Scientist: One phenylalanine at this site sits at the very end of the target's chain. What are we working with?

Colleague: A cytosolic protein from Stenotrophomonas maltophilia and a nanobody against it. All structures and binding outcomes here are computational estimates, and none has been measured.

Scientist: The target is: MYPPGENGIDGVYSHPDPPPDYVITEAKYNTGRLGGPYRDGTRQMDSEWINERLDSKVGVVEARRMRDAMNQGRVESILIRVAEDGTTQSYKLGMDGRVIGPSSF

The starting nanobody, numbered sequentially along its chain, is: QVQLQESGGGLVQAGGSLRLSCAASGSTSNIFLYGWYRQAPGKLRELVAAIADDGSTHYADSVKGRFTISRDNAKNTVYLQMNSLKAEDTAVYYCNALTLAGRPLSQYWGQGTQVTVSS

Folding the sequences together gives this model.
Amino acid sequence: MYPPGENGIDGVYSHPDPPPDYVITEAKYNTGRLGGPYRDGTRQMDSEWINERLDSKVGVVEARRMRDAMNQGRVESILIRVAEDGTTQSYKLGMDGRVIGPSSF
Amino acid sequence: QVQLQESGGGLVQAGGSLRLSCAASGSTSNIFLYGWYRQAPGKLRELVAAIADDGSTHYADSVKGRFTISRDNAKNTVYLQMNSLKAEDTAVYYCNALTLAGRPLSQYWGQGTQVTVSS
């Protein structure tokens, strides 16, 4: 199903204090980078890449709820960089899977 | 709140093996990343291994091929299998968990378990 070397969605979480309703996460260590662009034109964590993987990650019912939330701007995709000592820095990802600014997470 | 309890540390001869366990309790449903870190006397704390919710793993170069991180979701427990142990692996090993319960994200640490590798 996935192209060789492509990862699935790292984590999907219902946020206990909305907004956002859901948070989608990817962890990278030190200088690790998000994957892509892939042959289908997607990048890891872009909206199309996420949408293709939601059913398999969370099941059809929850995937529908998440897609509705995505359409309403109530899903936050974040990149979490983990340093050697365990400290973290979090970044918001845009619909194209690129960093658009710091995350409050 | 998340509480982490490590176990399985001890004294072992070089070339030997140990398995560390980290039992998580409390509000564990929002944990998206578990990690093992270690700190030897006089050294900075360093990441050893991490495992994400999807099962993907990361290892420090110094432990690749010798250590394996794994998890048992039914028991909310993370393991570190340490094989071919060396004197330089002597350290206090800490379990770590990252959650999305707060802004910024919440980080929880265990109290640590001592691993001592004798020659």

What do Leu33→Val in CDR1 and Arg103→Gln in CDR3 do?

Colleague: The pair is predicted to be harmful. Valine only grazes the target's Ala27 and Tyr29, where leucine rests. Glutamine loses arginine's hydrogen bonds to the target's Pro19 backbone and Ser104. Both side chains may be too short.

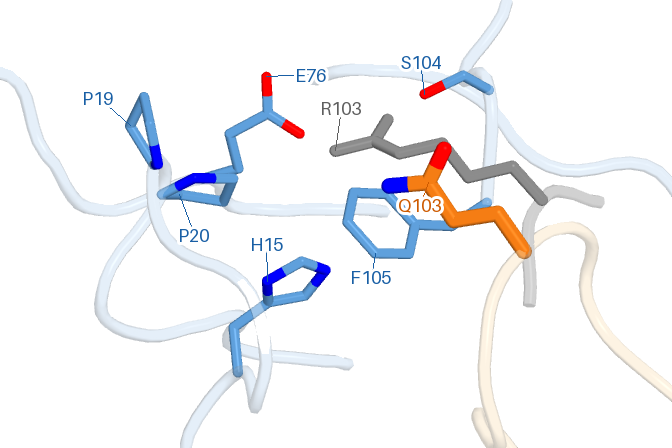
Arg103→Gln near the target's Pro19, Ser104 and Phe105, with the old side chain gray, the new one orange and target residues blue. Each close-up shows one of several predicted models, with close polar atoms joined by dashes; the discussion ignores those that don't recur across predictions.

Scientist: How about Gly102→Lys, Arg103→His and Leu105→Lys, all in CDR3?

Colleague: Very harmful, the prediction says, and no reliable binding arrangement emerges. The nanobody's Leu105 normally lies against the target's Ile80 and Phe105, a greasy surface that probably suits lysine poorly, though any of the substitutions could contribute.

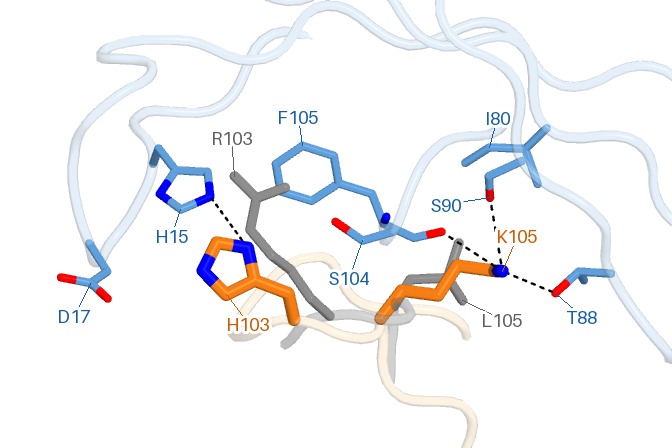
Arg103→His and Leu105→Lys near the target's Ile80, Ser104 and Phe105.

Scientist: And Phe32→Val in CDR1 with Leu100→Asn in CDR3?

Colleague: That design is predicted to be harmful. Both positions still touch the target's Tyr13, but valine loses its Ile80, and polar asparagine its Val23 and Phe105. New contacts nearby apparently cannot replace that hydrophobic cover.

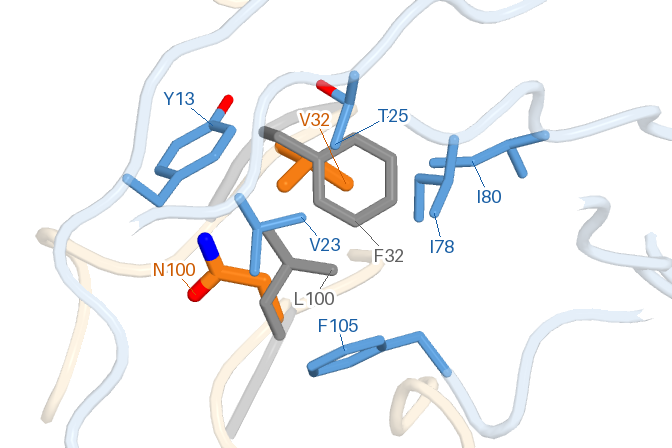
Phe32→Val and Leu100→Asn beside the target's Tyr13, Val23, Ile80 and Phe105.

Scientist: What about Arg103→Ser alone?

Colleague: It is predicted to be harmful. Serine hydrogen-bonds to the backbone of the target's Ser104 but misses Pro19 and Phe105, which suggests arginine's reach matters.

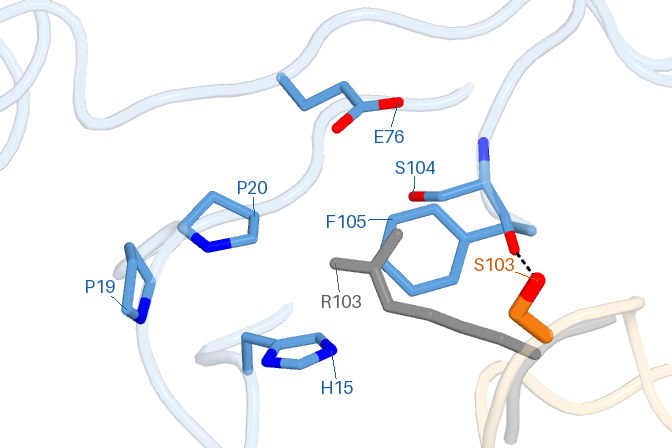
Arg103→Ser near the target's Pro19, Ser104 and Phe105.

Scientist: Suppose we combine Phe32→Ile, Asp53→Val in CDR2 and Ala101→Phe in CDR3.

Colleague: The set is predicted to be harmless, with no gain either. Isoleucine keeps the target's Tyr13 and Ile80, and position 53 stays peripheral. Unlike alanine, Phe101 meets the target's His15, Pro16 and Phe105, but the nanobody's Arg103 loses its hydrogen bonds, perhaps cancelling the benefit. The starting design remains the current lead.

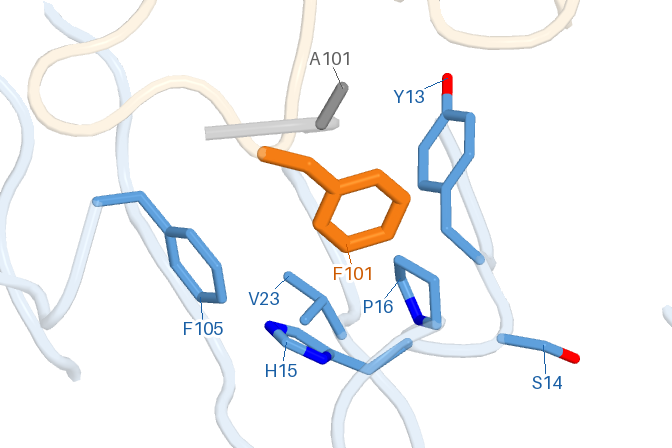
Ala101→Phe beside the target's His15, Pro16 and Phe105.

Scientist: What of Asp53→Leu, Arg103→Tyr and, in CDR3, Gln107→Glu?

Colleague: Together they are predicted to be severely harmful, leaving the placement uncertain. Arginine's bonds are at stake, and glutamate cannot donate the hydrogen bond glutamine presumably gives the target's Gly86 backbone. Their shares can't be separated.

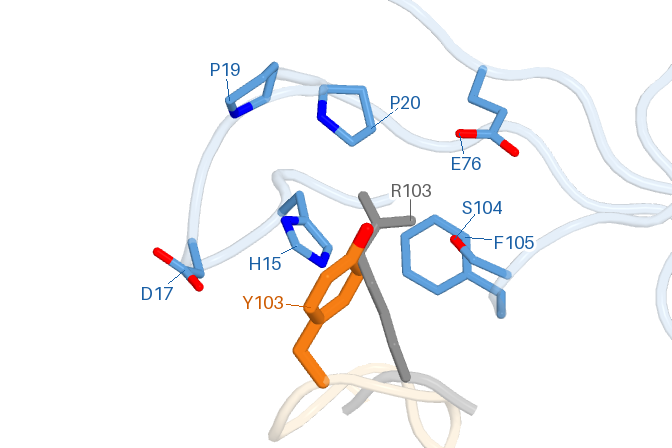
Arg103→Tyr, laid onto the earlier design's pose, near the target's Pro19, Ser104 and Phe105.

Scientist: And Gln107→Tyr by itself?

Colleague: Harmful, by prediction. Tyrosine keeps the bond to the target's Gly86 and adds hydrogen bonds and packing with Thr88, while the nanobody's Leu98 loses Thr88. The ring may displace a useful neighbor, though the contacts don't fully explain the result.

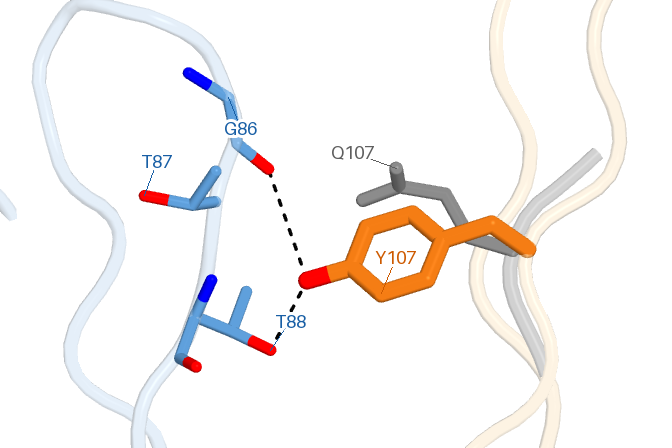
Gln107→Tyr beside the target's Gly86, Thr87 and Thr88.

Scientist: Does Ser29→Leu in CDR1 matter?

Colleague: It is predicted to be harmless. Serine only brushes the target's Tyr13 and leucine finds no lasting partner, so it isn't kept.

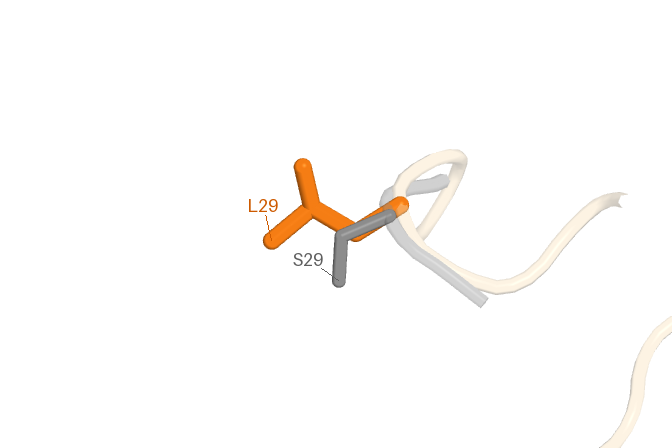
Ser29→Leu, with no target residue close enough to be drawn.

Scientist: What happens with Asp54→Gly in CDR2 and Ala101→Gly?

Colleague: This pair is predicted to be helpful and becomes the current lead. Asp54 sits against the target's Asp10, negative beside negative. Glycine removes that charge while keeping the backbone hydrogen bond. Position 101 has no steady contact either way, so relieved repulsion is the likelier cause, though it isn't isolated.

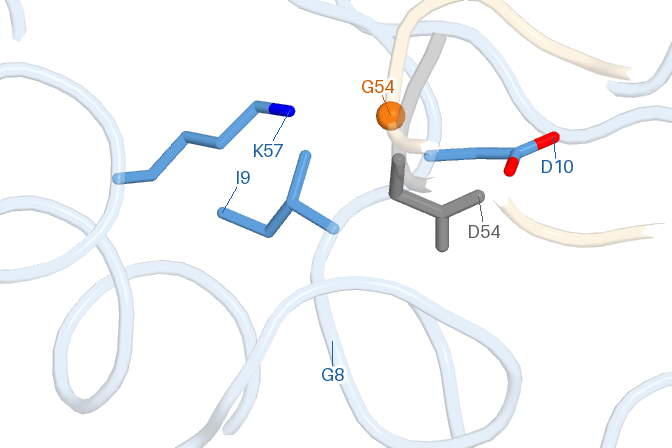
Asp54→Gly near the target's Ile9, Asp10 and Lys57.

Scientist: On that design, what about Leu33→Trp, Gly54→Trp and, in CDR2, His58→Trp?

Colleague: The prediction is that they are very harmful, with no dependable fit. The original residues lie against the target's Ala27, Asp10 and Tyr29, respectively, where such large rings may lack room.

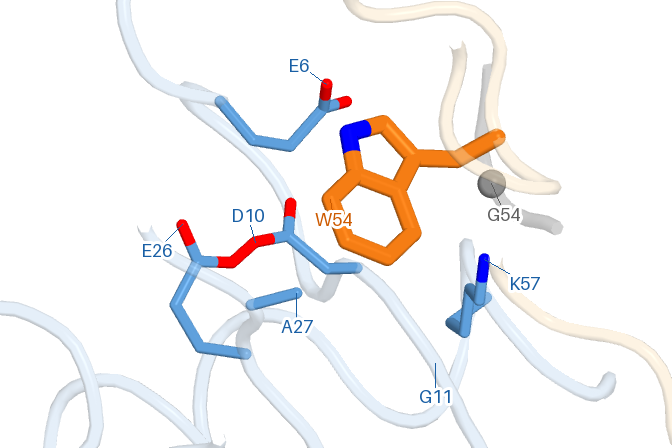
Gly54→Trp near the target's Asp10, Glu26 and Lys57.

Scientist: And Leu33→Ile, Gly54→Asp and His58→Tyr?

Colleague: These are predicted to be strongly harmful. Isoleucine keeps the target's Ala27, and tyrosine keeps its Tyr29 and adds a hydrogen bond to Asn30. But aspartate again faces the target's Asp10, which loses its bonds to the nanobody's position 54 backbone and Ser56. Repulsion plausibly contributes.

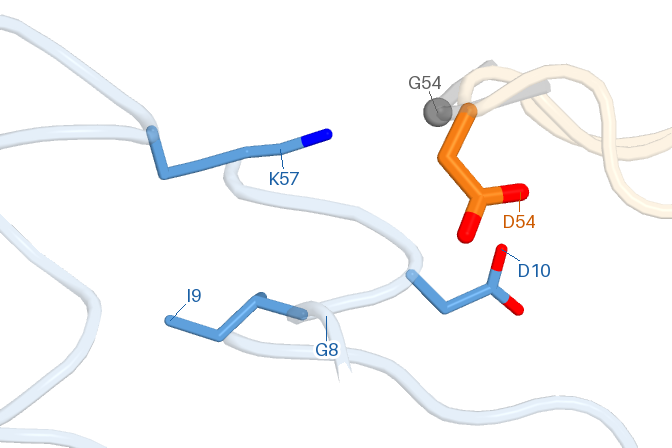
Gly54→Asp near the target's Ile9, Asp10 and Lys57.

Scientist: How do Leu100→Val, Gly102→Val and Pro104→Arg fare in CDR3?

Colleague: They are predicted to be helpful, and all join the current lead. Val100 still covers the target's Tyr13, Val23 and Phe105, Val102 gains its Pro16, and Arg104 hardly makes contact. The nanobody's Arg103 shifts from the target's Ser104 and Phe105 toward His15, and Asp53 gains a hydrogen bond to the target's Tyr13. The loop may sit better, but no single substitution earns the credit.

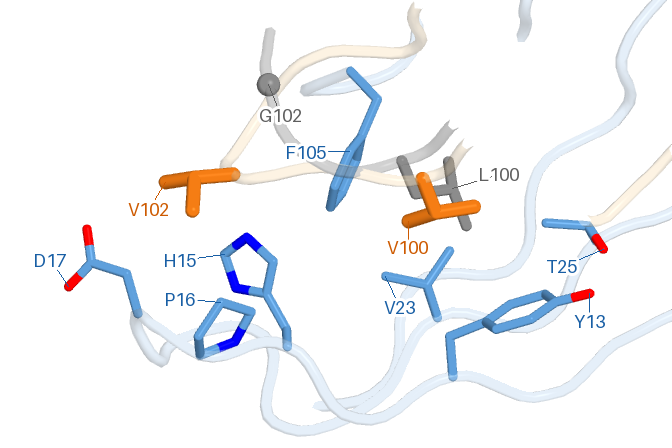
Leu100→Val and Gly102→Val beside the target's Tyr13, Pro16, Val23 and Phe105.

Scientist: What about Leu33→Met with Ser56→Arg in CDR2?

Colleague: That is predicted to be harmful. Methionine keeps leucine's partners. Arginine trades serine's hydrogen bond with the target's Asp10 for salt bridges to Asp10 and Glu26, but approaches its positive Lys28, and the nanobody's Phe32 loses the target's Thr25. Those costs may outweigh the bridges.

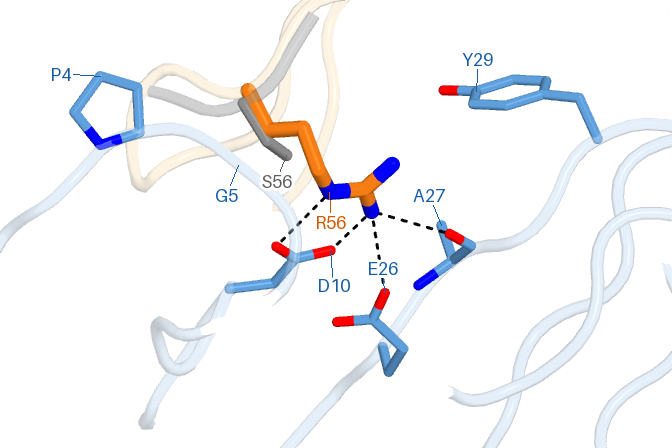
Ser56→Arg near the target's Asp10, Glu26 and Ala27.

Scientist: And Phe32→Leu, Ser56→His and Leu105→Gly?

Colleague: A very harmful combination, as modelled, with no trustworthy complex. Glycine has no side chain to cover the target's Ile80 and Phe105, and histidine may not fit where serine bonds to its Asp10. The Phe32 substitution can't be judged separately.

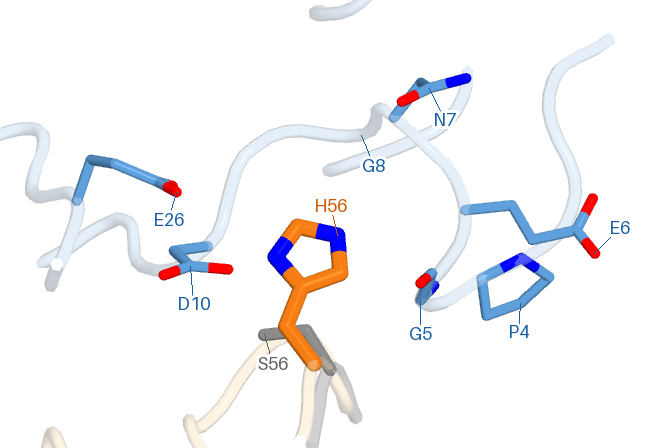
Ser56→His near the target's Gly5, Asp10 and Glu26.

Scientist: What does Gly55→Tyr in CDR2 do?

Colleague: It is predicted to be harmless and isn't adopted. Tyrosine reaches the target's Pro4, which glycine doesn't, while the nanobody's Asp53 stops leaning on the target's Tyr13, possibly an even exchange.

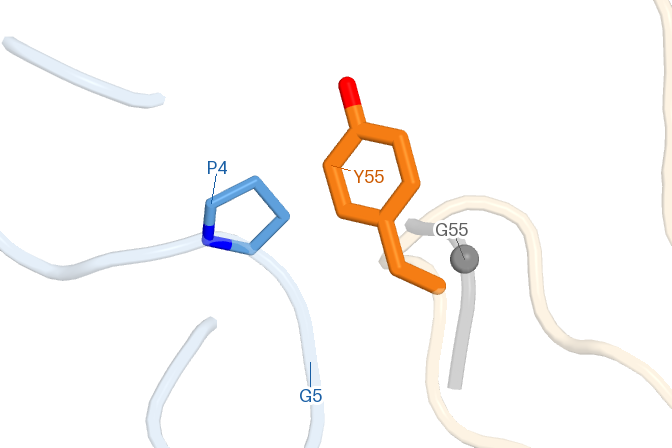
Gly55→Tyr near the target's Pro4 and Gly5.

Scientist: And Arg103→Asp?

Colleague: That substitution is predicted to be harmful. In the current lead, arginine lies along the target's His15 and hydrogen-bonds to the Asp17 and Pro19 backbone. Aspartate loses all that, probably because it is short, negative and has no side-chain hydrogen to donate.

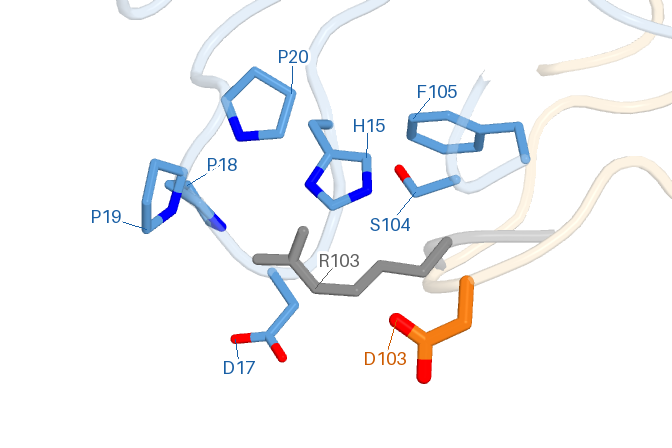
Arg103→Asp near the target's His15, Asp17 and Pro19.

Scientist: How about Phe32→Met?

Colleague: It is predicted to be helpful and is carried forward. Methionine touches the same target residues, Tyr13, Thr25 and Ile80, so the contacts don't explain the gain. Its flexible chain may settle among them more easily.

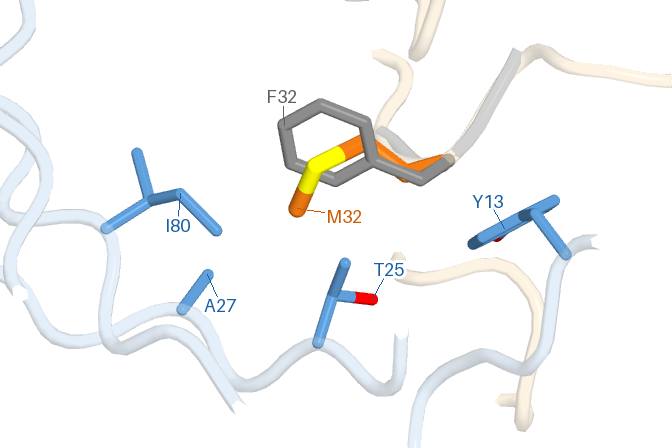
Phe32→Met beside the target's Tyr13, Thr25 and Ile80.

Scientist: Which design is best overall?

Colleague: That one, with Phe32→Met, Asp54→Gly, Leu100→Val, Ala101→Gly, Gly102→Val and Pro104→Arg. It is predicted to bind far better than the start, through a confidently modelled interface: QVQLQESGGGLVQAGGSLRLSCAASGSTSNIMLYGWYRQAPGKLRELVAAIADGGSTHYADSVKGRFTISRDNAKNTVYLQMNSLKAEDTAVYYCNALTVGVRRLSQYWGQGTQVTVSS

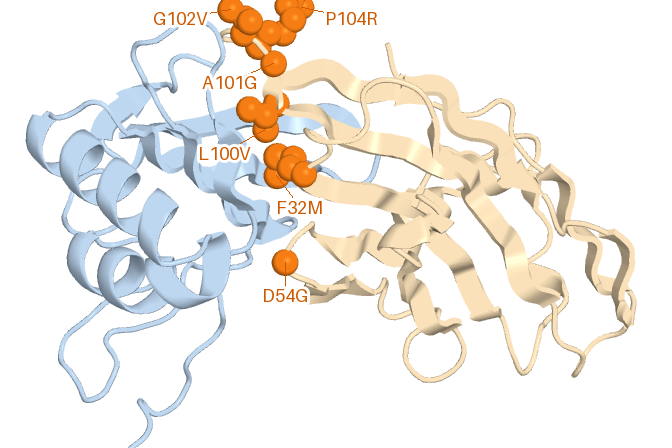
The whole final complex, with the target pale blue, the nanobody pale orange and side chains that differ from the start as orange spheres.

Scientist: So what does this target want from a binder?

Colleague: The predictions favor hydrophobic cover over its Tyr13, Val23, Ile80 and Phe105, supplied by the nanobody's Met32, Val100 and Leu105, with Val102 against the target's Pro16. They favor a long, positive Arg103, which in the best design bonds to the target's backbone and forms a salt bridge with Asp17. Beside the target's Asp10, they favor small, uncharged Gly54 and Ser56.

The nanobody's Leu33 and His58 stay against the target's Tyr29, and Gln107 bonds to its Gly86. Framework residues Tyr37, Arg45 and Leu47 hold the target's Glu84 to Gly86 turn, though no substitution probes them.

The predictions argue against replacing Arg103, putting an acid at position 54 or tyrosine at 107, and combinations that strip the hydrophobic cover or crowd the target's Asp10.